The target is a YlbF family regulator from an Anaerolineae bacterium: MYIFMGDHIEESIATKENTKDVFRAGRALGEVLVDTPIYQEFLSALKAINSDPEIQRIAAQMRSHQSALQMGIDGQKHQDELNRLQAELEALPIVQDYRQAEMKALDLFRSLDDFISQAIGFPFAHNAHRSGCSCGG

The starting nanobody, numbered sequentially along the chain: EVQLQASGGGLVQPGGSLRLSCAASGIIILFATMSWYRQAPGKQREVVATINFDGNTKYQDSVEGRFTISRDMAKNTVYLQMNSLKPEDTAVYFCNAEVIVPRFRNYWGQGTQVTVSS

Modelled complex:
Amino acid sequence: MYIFMGDHIEESIATKENTKDVFRAGRALGEVLVDTPIYQEFLSALKAINSDPEIQRIAAQMRSHQSALQMGIDGQKHQDELNRLQAELEALPIVQDYRQAEMKALDLFRSLDDFISQAIGFPFAHNAHRSGCSCGG
Amino acid sequence: EVQLQASGGGLVQPGGSLRLSCAASGIIILFATMSWYRQAPGKQREVVATINFDGNTKYQDSVEGRFTISRDMAKNTVYLQMNSLKPEDTAVYFCNAEVIVPRFRNYWGQGTQVTVSS
Repeated sequence: MYIFMGDHIEESIATKENTKDVFRAGRALGEVLVDTPIYQEFLSALKAINSDPEIQRIAAQMRSHQSALQMGIDGQKHQDELNRLQAELEALPIVQDYRQAEMKALDLFRSLDDFISQAIGFPFAHNAHRSGCSCGG
Repeated sequence: EVQLQASGGGLVQPGGSLRLSCAASGIIILFATMSWYRQAPGKQREVVATINFDGNTKYQDSVEGRFTISRDMAKNTVYLQMNSLKPEDTAVYFCNAEVIVPRFRNYWGQGTQVTVSS
């Protein structure tokens, strides 16, 4: 019964005012979020690209060229190969599938931040960022 | 913008322990290969420990059995537990994040000094 009886309503509100309720709601939100098809498809796509043999081959070549650049050996030649390998990587259908799944997941996360931000009256995720806008880029 | 902030270094006696932390922002460490590197005075930077997306770890021979790399996804942080420390472990330790897809990228944290001295 939610009918106001003076002190009873104030007592009920006071007993619910604690940070434990906020943390519990946050955990529940996380549990719902990870169960969404959008989130699960994103994790599945990420797992697929990280185990793909063609991607692993390209990554190994990129690491080799990057190492040579750090040692100052034939810098332009190695940079050209890194650019070519990057284009090859981005053209793979499995990488394009990952990008689509990632975009959907990011849209979900941004929508969630928007809902929370509207409820509290100011940007939530931005203000939860650690101090020192030393983001450099 | 990506930041990797390494901390937890210090002075310790041989046989002692330290735990290094690398807090990441601007990337999600679950989706990166995270590594700890170290660089002793006058030497080249070398990889010490790596943890891949699937949680598989790899260690430099000289630290295997003594060091443990781990991560906390909720805090977006990677750790290096260093036990049975020896003077030859003295170095500046750096964390690294490698992302391959969609673009190949490497990010480096600032170093944290570890000194093992009797």

All structures and outcomes here were computed by a prediction model, so real binding may differ.

The first mutant, L30R+N106L, scored above the starting design and became the parent, the design on which further substitutions were made. In CDR3, N106 had hydrogen-bonded to target Q66, whereas leucine lay against both Q66 and R63, whose long side chains offer a nonpolar surface. R30 in CDR1 only grazed target L43. The pose also shifted, bringing binder I100 onto target I49 and I55, so neither substitution can take sole credit.

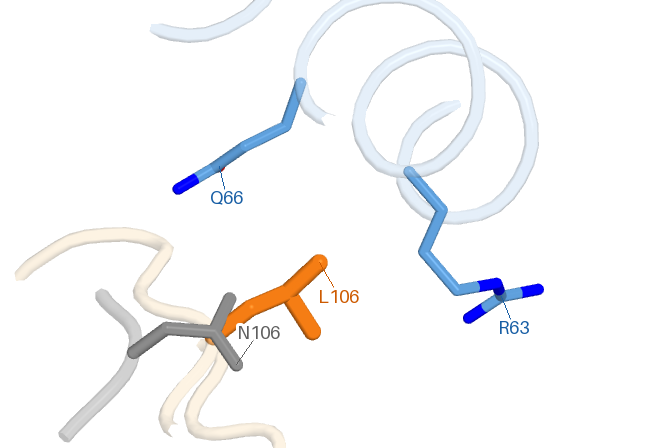
N106L beside target R63 and Q66, with the old side chain gray, the new one orange and target residues blue. Only one of the repeated predictions is pictured each time, with dashes for its possible hydrogen bonds; the text follows the consensus of the predictions, so the two can differ.

F53W+V101I+F104V scored far below the parent, and the complex could not be placed reliably. F53 in CDR2 had rested on target L43, L46, K47 and N50, while in CDR3, V101 had met target I49 and Y98, and F104 target A59 and M62. Crowding at the first two sites or a cavity at the third could have been responsible.

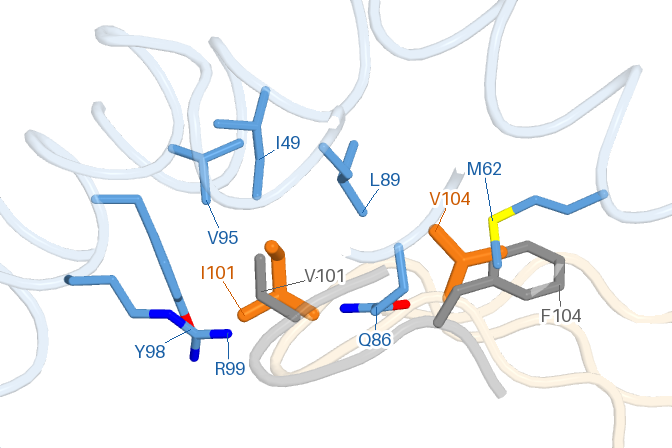
F104V and V101I among target residues including I49, M62, Q86 and Y98.

With I28P+F53Y+L106N, the design scored below the parent. Y53 added hydrogen bonds to the target backbone at L43 and K47, but N106 hardly reached target R63 and Q66. Position 28 in CDR1 made no steady contact either way. Losing the leucine's packing may have outweighed the new bonds.

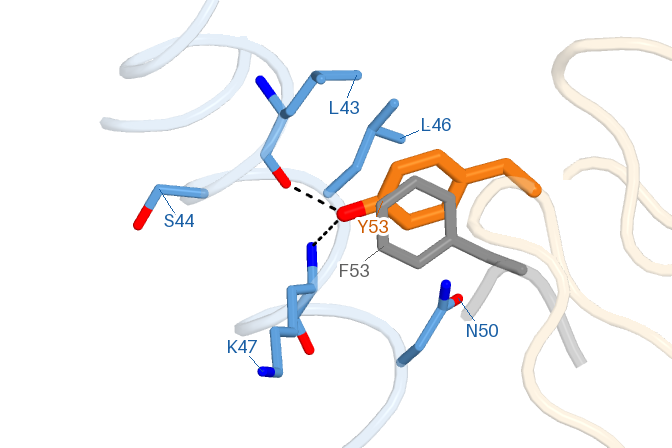
F53Y next to target L43, L46, K47 and N50.

D54R+F104Y scored level with the parent and was not kept. In CDR2, arginine replaced a faint contact with target K47 by a hydrogen bond to S51. Y104 reproduced the phenylalanine's packing on target A59 and M62 and its backbone hydrogen bond to Q86, suggesting that the extra hydroxyl was simply tolerated.

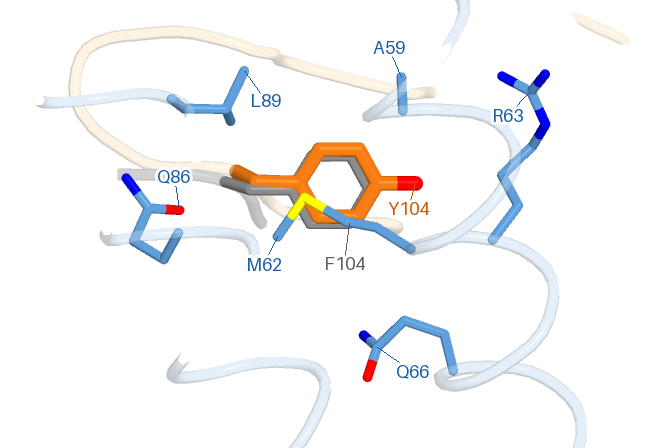
F104Y with target A59, M62, Q86 and their neighbours.

The F31M+L106P mutant came in below the parent. F31 in CDR1 had covered target F42 and L46, but methionine kept only F42. Proline likewise kept target Q66 and let go of R63. Reduced packing at either site could explain the drop, as could proline's constraint on the backbone.

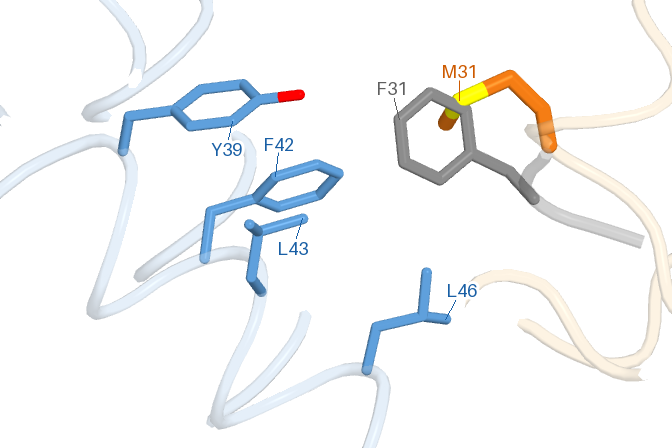
F31M facing target Y39, F42, L43 and L46.

F53V+D54S+F104Y scored above the parent and was carried forward. V53 held on to target L46 and N50 while giving up L43 and K47. S54 brushed target K47 as the aspartate had, and Y104 preserved the old ring's contacts. Since F104Y had appeared in a neutral mutant, the CDR2 pair seems the likelier cause, though the contacts do not explain the gain.

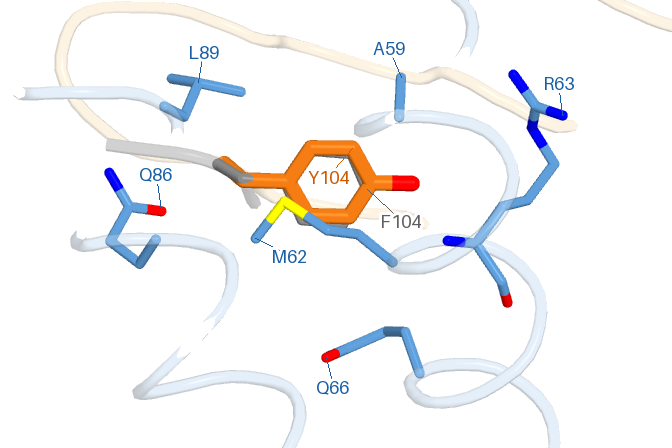
F104Y against target A59, M62, R63, Q66, Q86 and L89.

I100Y+R103Q+Y104W, all in CDR3, scored about the same as this new parent and was set aside. Y100 retained target I49 and I55, added N50 and A59, and hydrogen-bonded to Q56. W104 spread over target M62, R63 and Q66, while Q103 loosened the contact with target Q86. There was apparently room for large aromatics, but the extra contacts brought no net benefit.

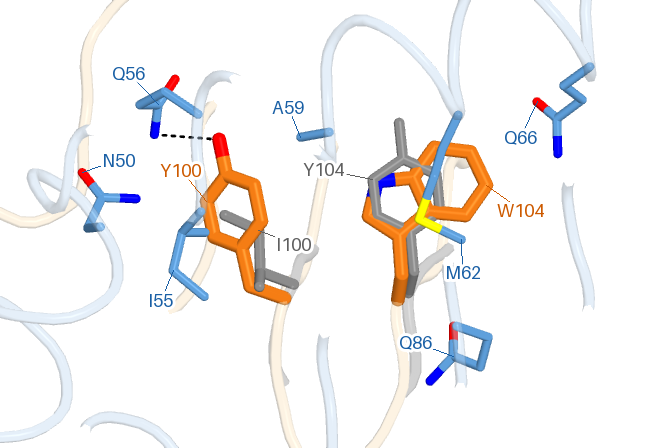
Y104W and I100Y near target N50, I55, Q56, M62 and Q66.

P102R+L106N fell far below the parent. R102 in CDR3 formed a salt bridge with target E102, and its backbone hydrogen bond moved from target R99 to Q86. N106 gave up most of the packing on target R63 and Q66, plus a backbone hydrogen bond to Q70. The salt bridge presumably could not offset that loss, the removal of proline's stiffness, or both.

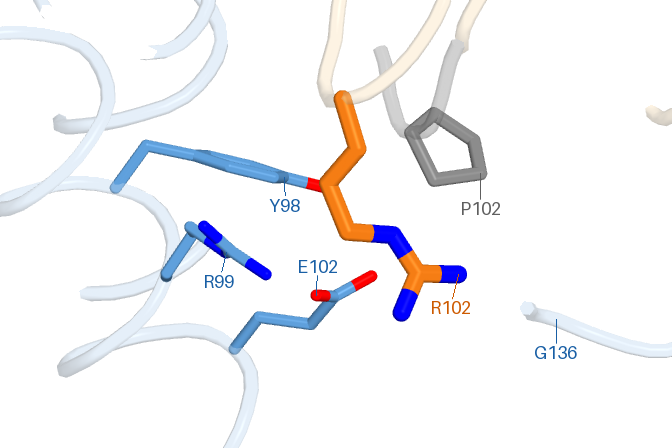
P102R alongside target Y98, R99, E102 and G136.

F31S+R103Q+L106V scored below the parent. Serine scarcely reached target L46, where the ring had packed, and valine kept target Q66 but not R63 or Q70. Q103 still lay against target Q86, which points to the shortened side chains at 31 and 106 as the likelier cost.

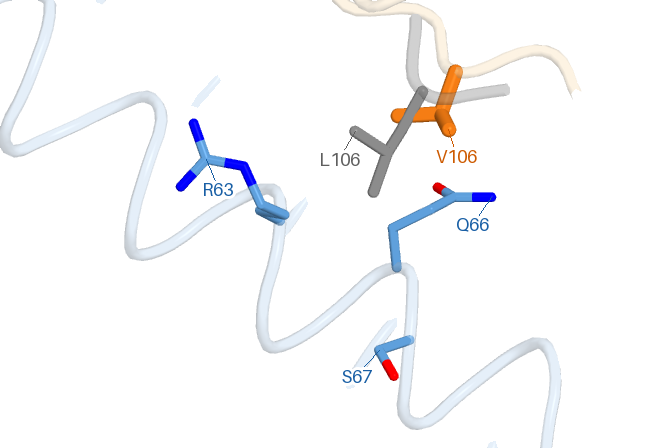
L106V beside target R63, Q66 and S67.

S54F+E98Q scored far below the parent and gave no dependable pose. Binder E98 in CDR3 had formed a salt bridge with target R63, which neutral glutamine cannot reproduce. Phenylalanine also put a bulky ring where serine had only skimmed target K47, so either substitution might have done the damage.

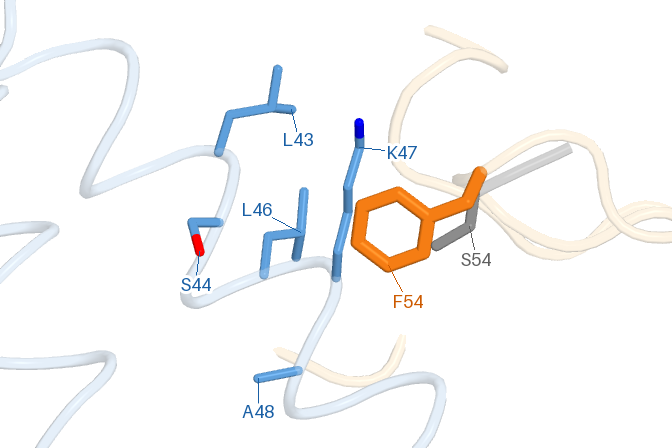
S54F laid onto the parent's pose, near target L43, S44, L46, K47 and A48.

For E98S+I100V, the score was far below the parent's, again without a trustworthy pose. Serine removed the charge that paired with target R63, and valine trimmed the side chain resting on target I49 and I55. The salt bridge was a shared suspect with the previous mutant.

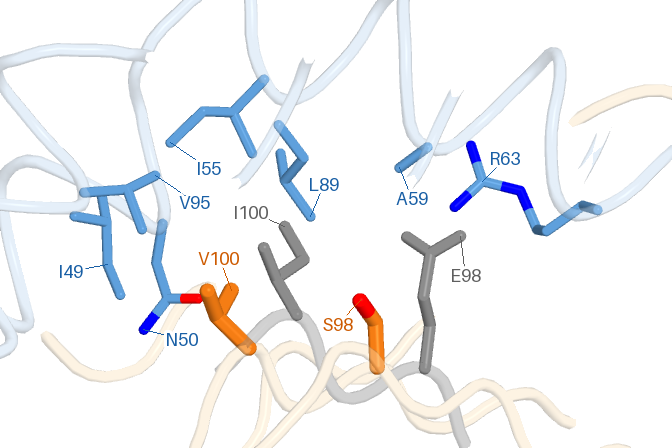
I100V and E98S with target residues including I49, I55 and R63.

I100A+P102T landed far below the parent, with its placement unresolved. Alanine would offer little to target I49 and I55. Threonine could in principle keep the backbone hydrogen bond to target R99, but it may not have held the loop in shape as proline did.

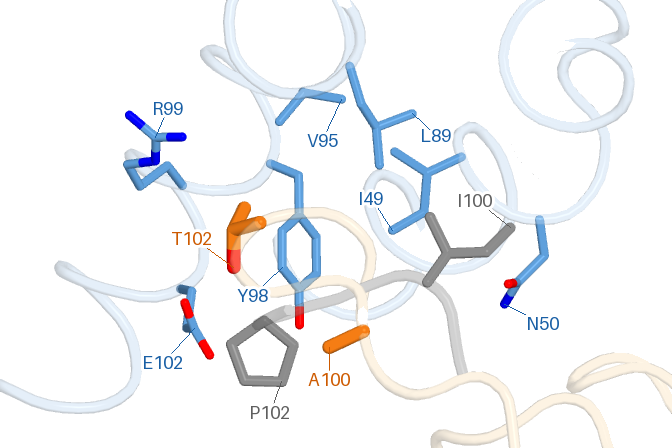
P102T and I100A near target I49, L89, Y98 and R99.

E98V+L106I also scored far below the parent, and no convincing complex emerged. Both original residues had touched target R63, one through charge and the other through packing. Valine removed the charge, and isoleucine, which branches closer to the backbone, may not have fitted where leucine had.

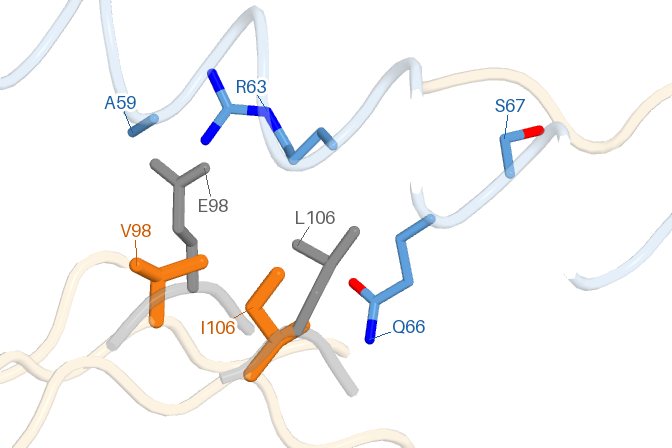
L106I and E98V around target A59, R63, Q66 and S67.

V53K+Y104V put the score far below the parent's and left the pose uncertain. Lysine brought a positive charge to a site against target L46 and close to K47, plausibly a poor match. Valine removed the ring that had covered target A59 and M62.

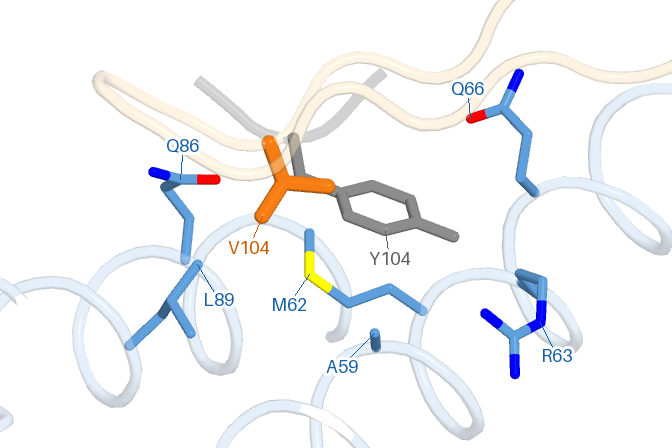
Y104V opposite target A59, M62, Q86 and nearby residues.

The I100H+L106H mutant scored far below the parent, with no reliable structure to inspect. Two aliphatic side chains had become polar rings, which probably suited target I49 and I55, or the stems of target R63 and Q66, less well.

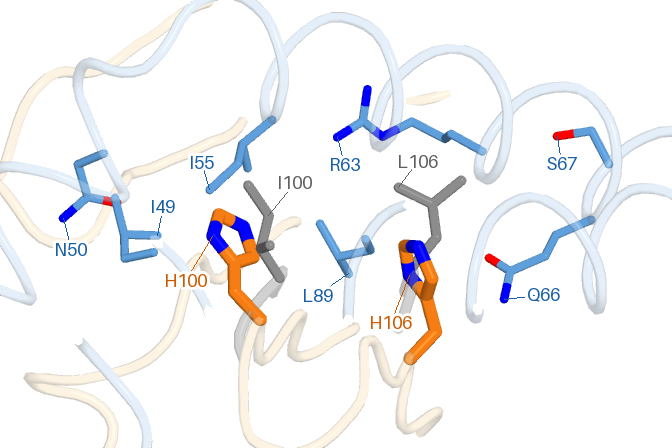
I100H and L106H among target I49, I55, R63 and Q66.

V101I+Y104L+L106N scored far below the parent. I101 added contacts with target L89 and V95, but L104 lost target A59 and the backbone hydrogen bond to Q86, despite picking up Q66. N106 kept only a glancing contact with target Q66. The losses at 104 and 106 were plausible causes, though I101 could also have contributed.

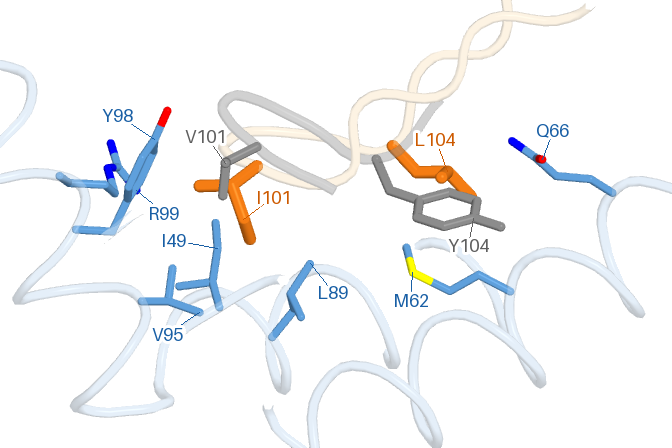
Y104L and V101I with target I49, M62, Q66, L89, V95 and Y98.

F31L+V99K scored above the parent and replaced it. L31 sat on target L46 just as phenylalanine had, and binder position 99 in CDR3 made no steady target contact before or after. The contacts therefore leave this gain unexplained.

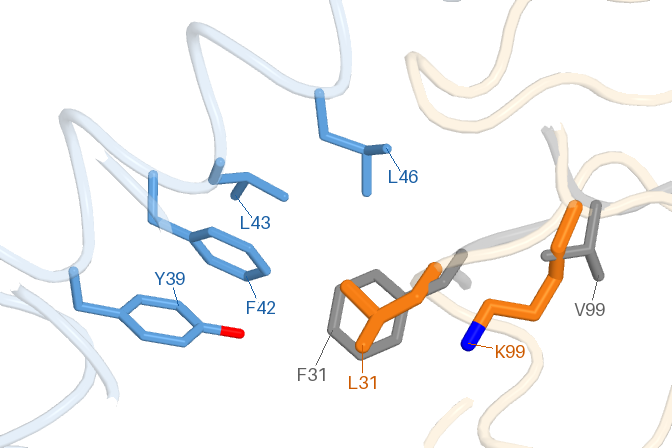
F31L and V99K, shown with target Y39, F42, L43 and L46.

That mutant was the best overall. It carried L30R+F31L+F53V+D54S+V99K+F104Y+N106L and scored far above the start, with a moderately confident predicted interface.

Its sequence: EVQLQASGGGLVQPGGSLRLSCAASGIIIRLATMSWYRQAPGKQREVVATINVSGNTKYQDSVEGRFTISRDMAKNTVYLQMNSLKPEDTAVYFCNAEKIVPRYRLYWGQGTQVTVSS

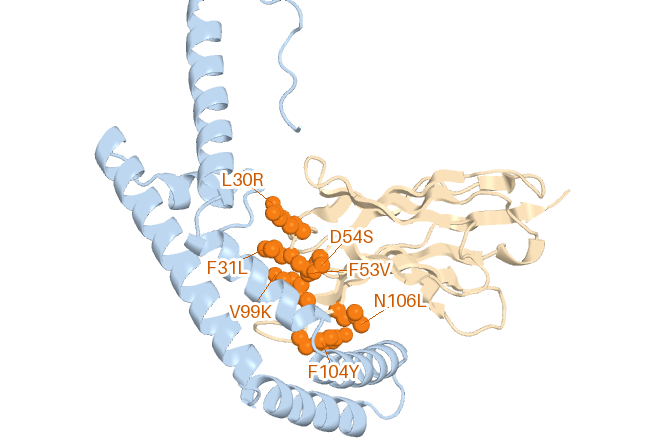
The final complex, with the target pale blue, the binder pale orange and side chains that differ from the start as orange spheres.

Overall, the predictions favored an interface carried mainly by CDR3. They favored glutamate at binder position 98 to pair with target R63, and leucine at 106 to lie along target R63 and Q66. Binder I100 and V101 covered the target's hydrophobic I49, I55, L89 and Y98, with tyrosine also tolerated at 100 and proline preferred at 102. Position 104 did best with an aromatic ring on target M62 and a backbone hydrogen bond to Q86. Binder R103 paired with target E90 in the final model, though glutamine appeared in a neutral mutant.

Outside that loop, the favored design put modest aliphatic residues at 31 and 53 against target L46, with serine at 54. Binder T33 and framework W108 hydrogen-bonded to target N50 and Q70, respectively, but were never varied.

The predictions argue against neutralizing binder E98, replacing L106 or P102, shrinking I100 or making it histidine, enlarging V101, losing the ring at 104, or placing bulky or charged residues at 53. Every mutant combined substitutions, so these preferences are inferences from recurring patterns.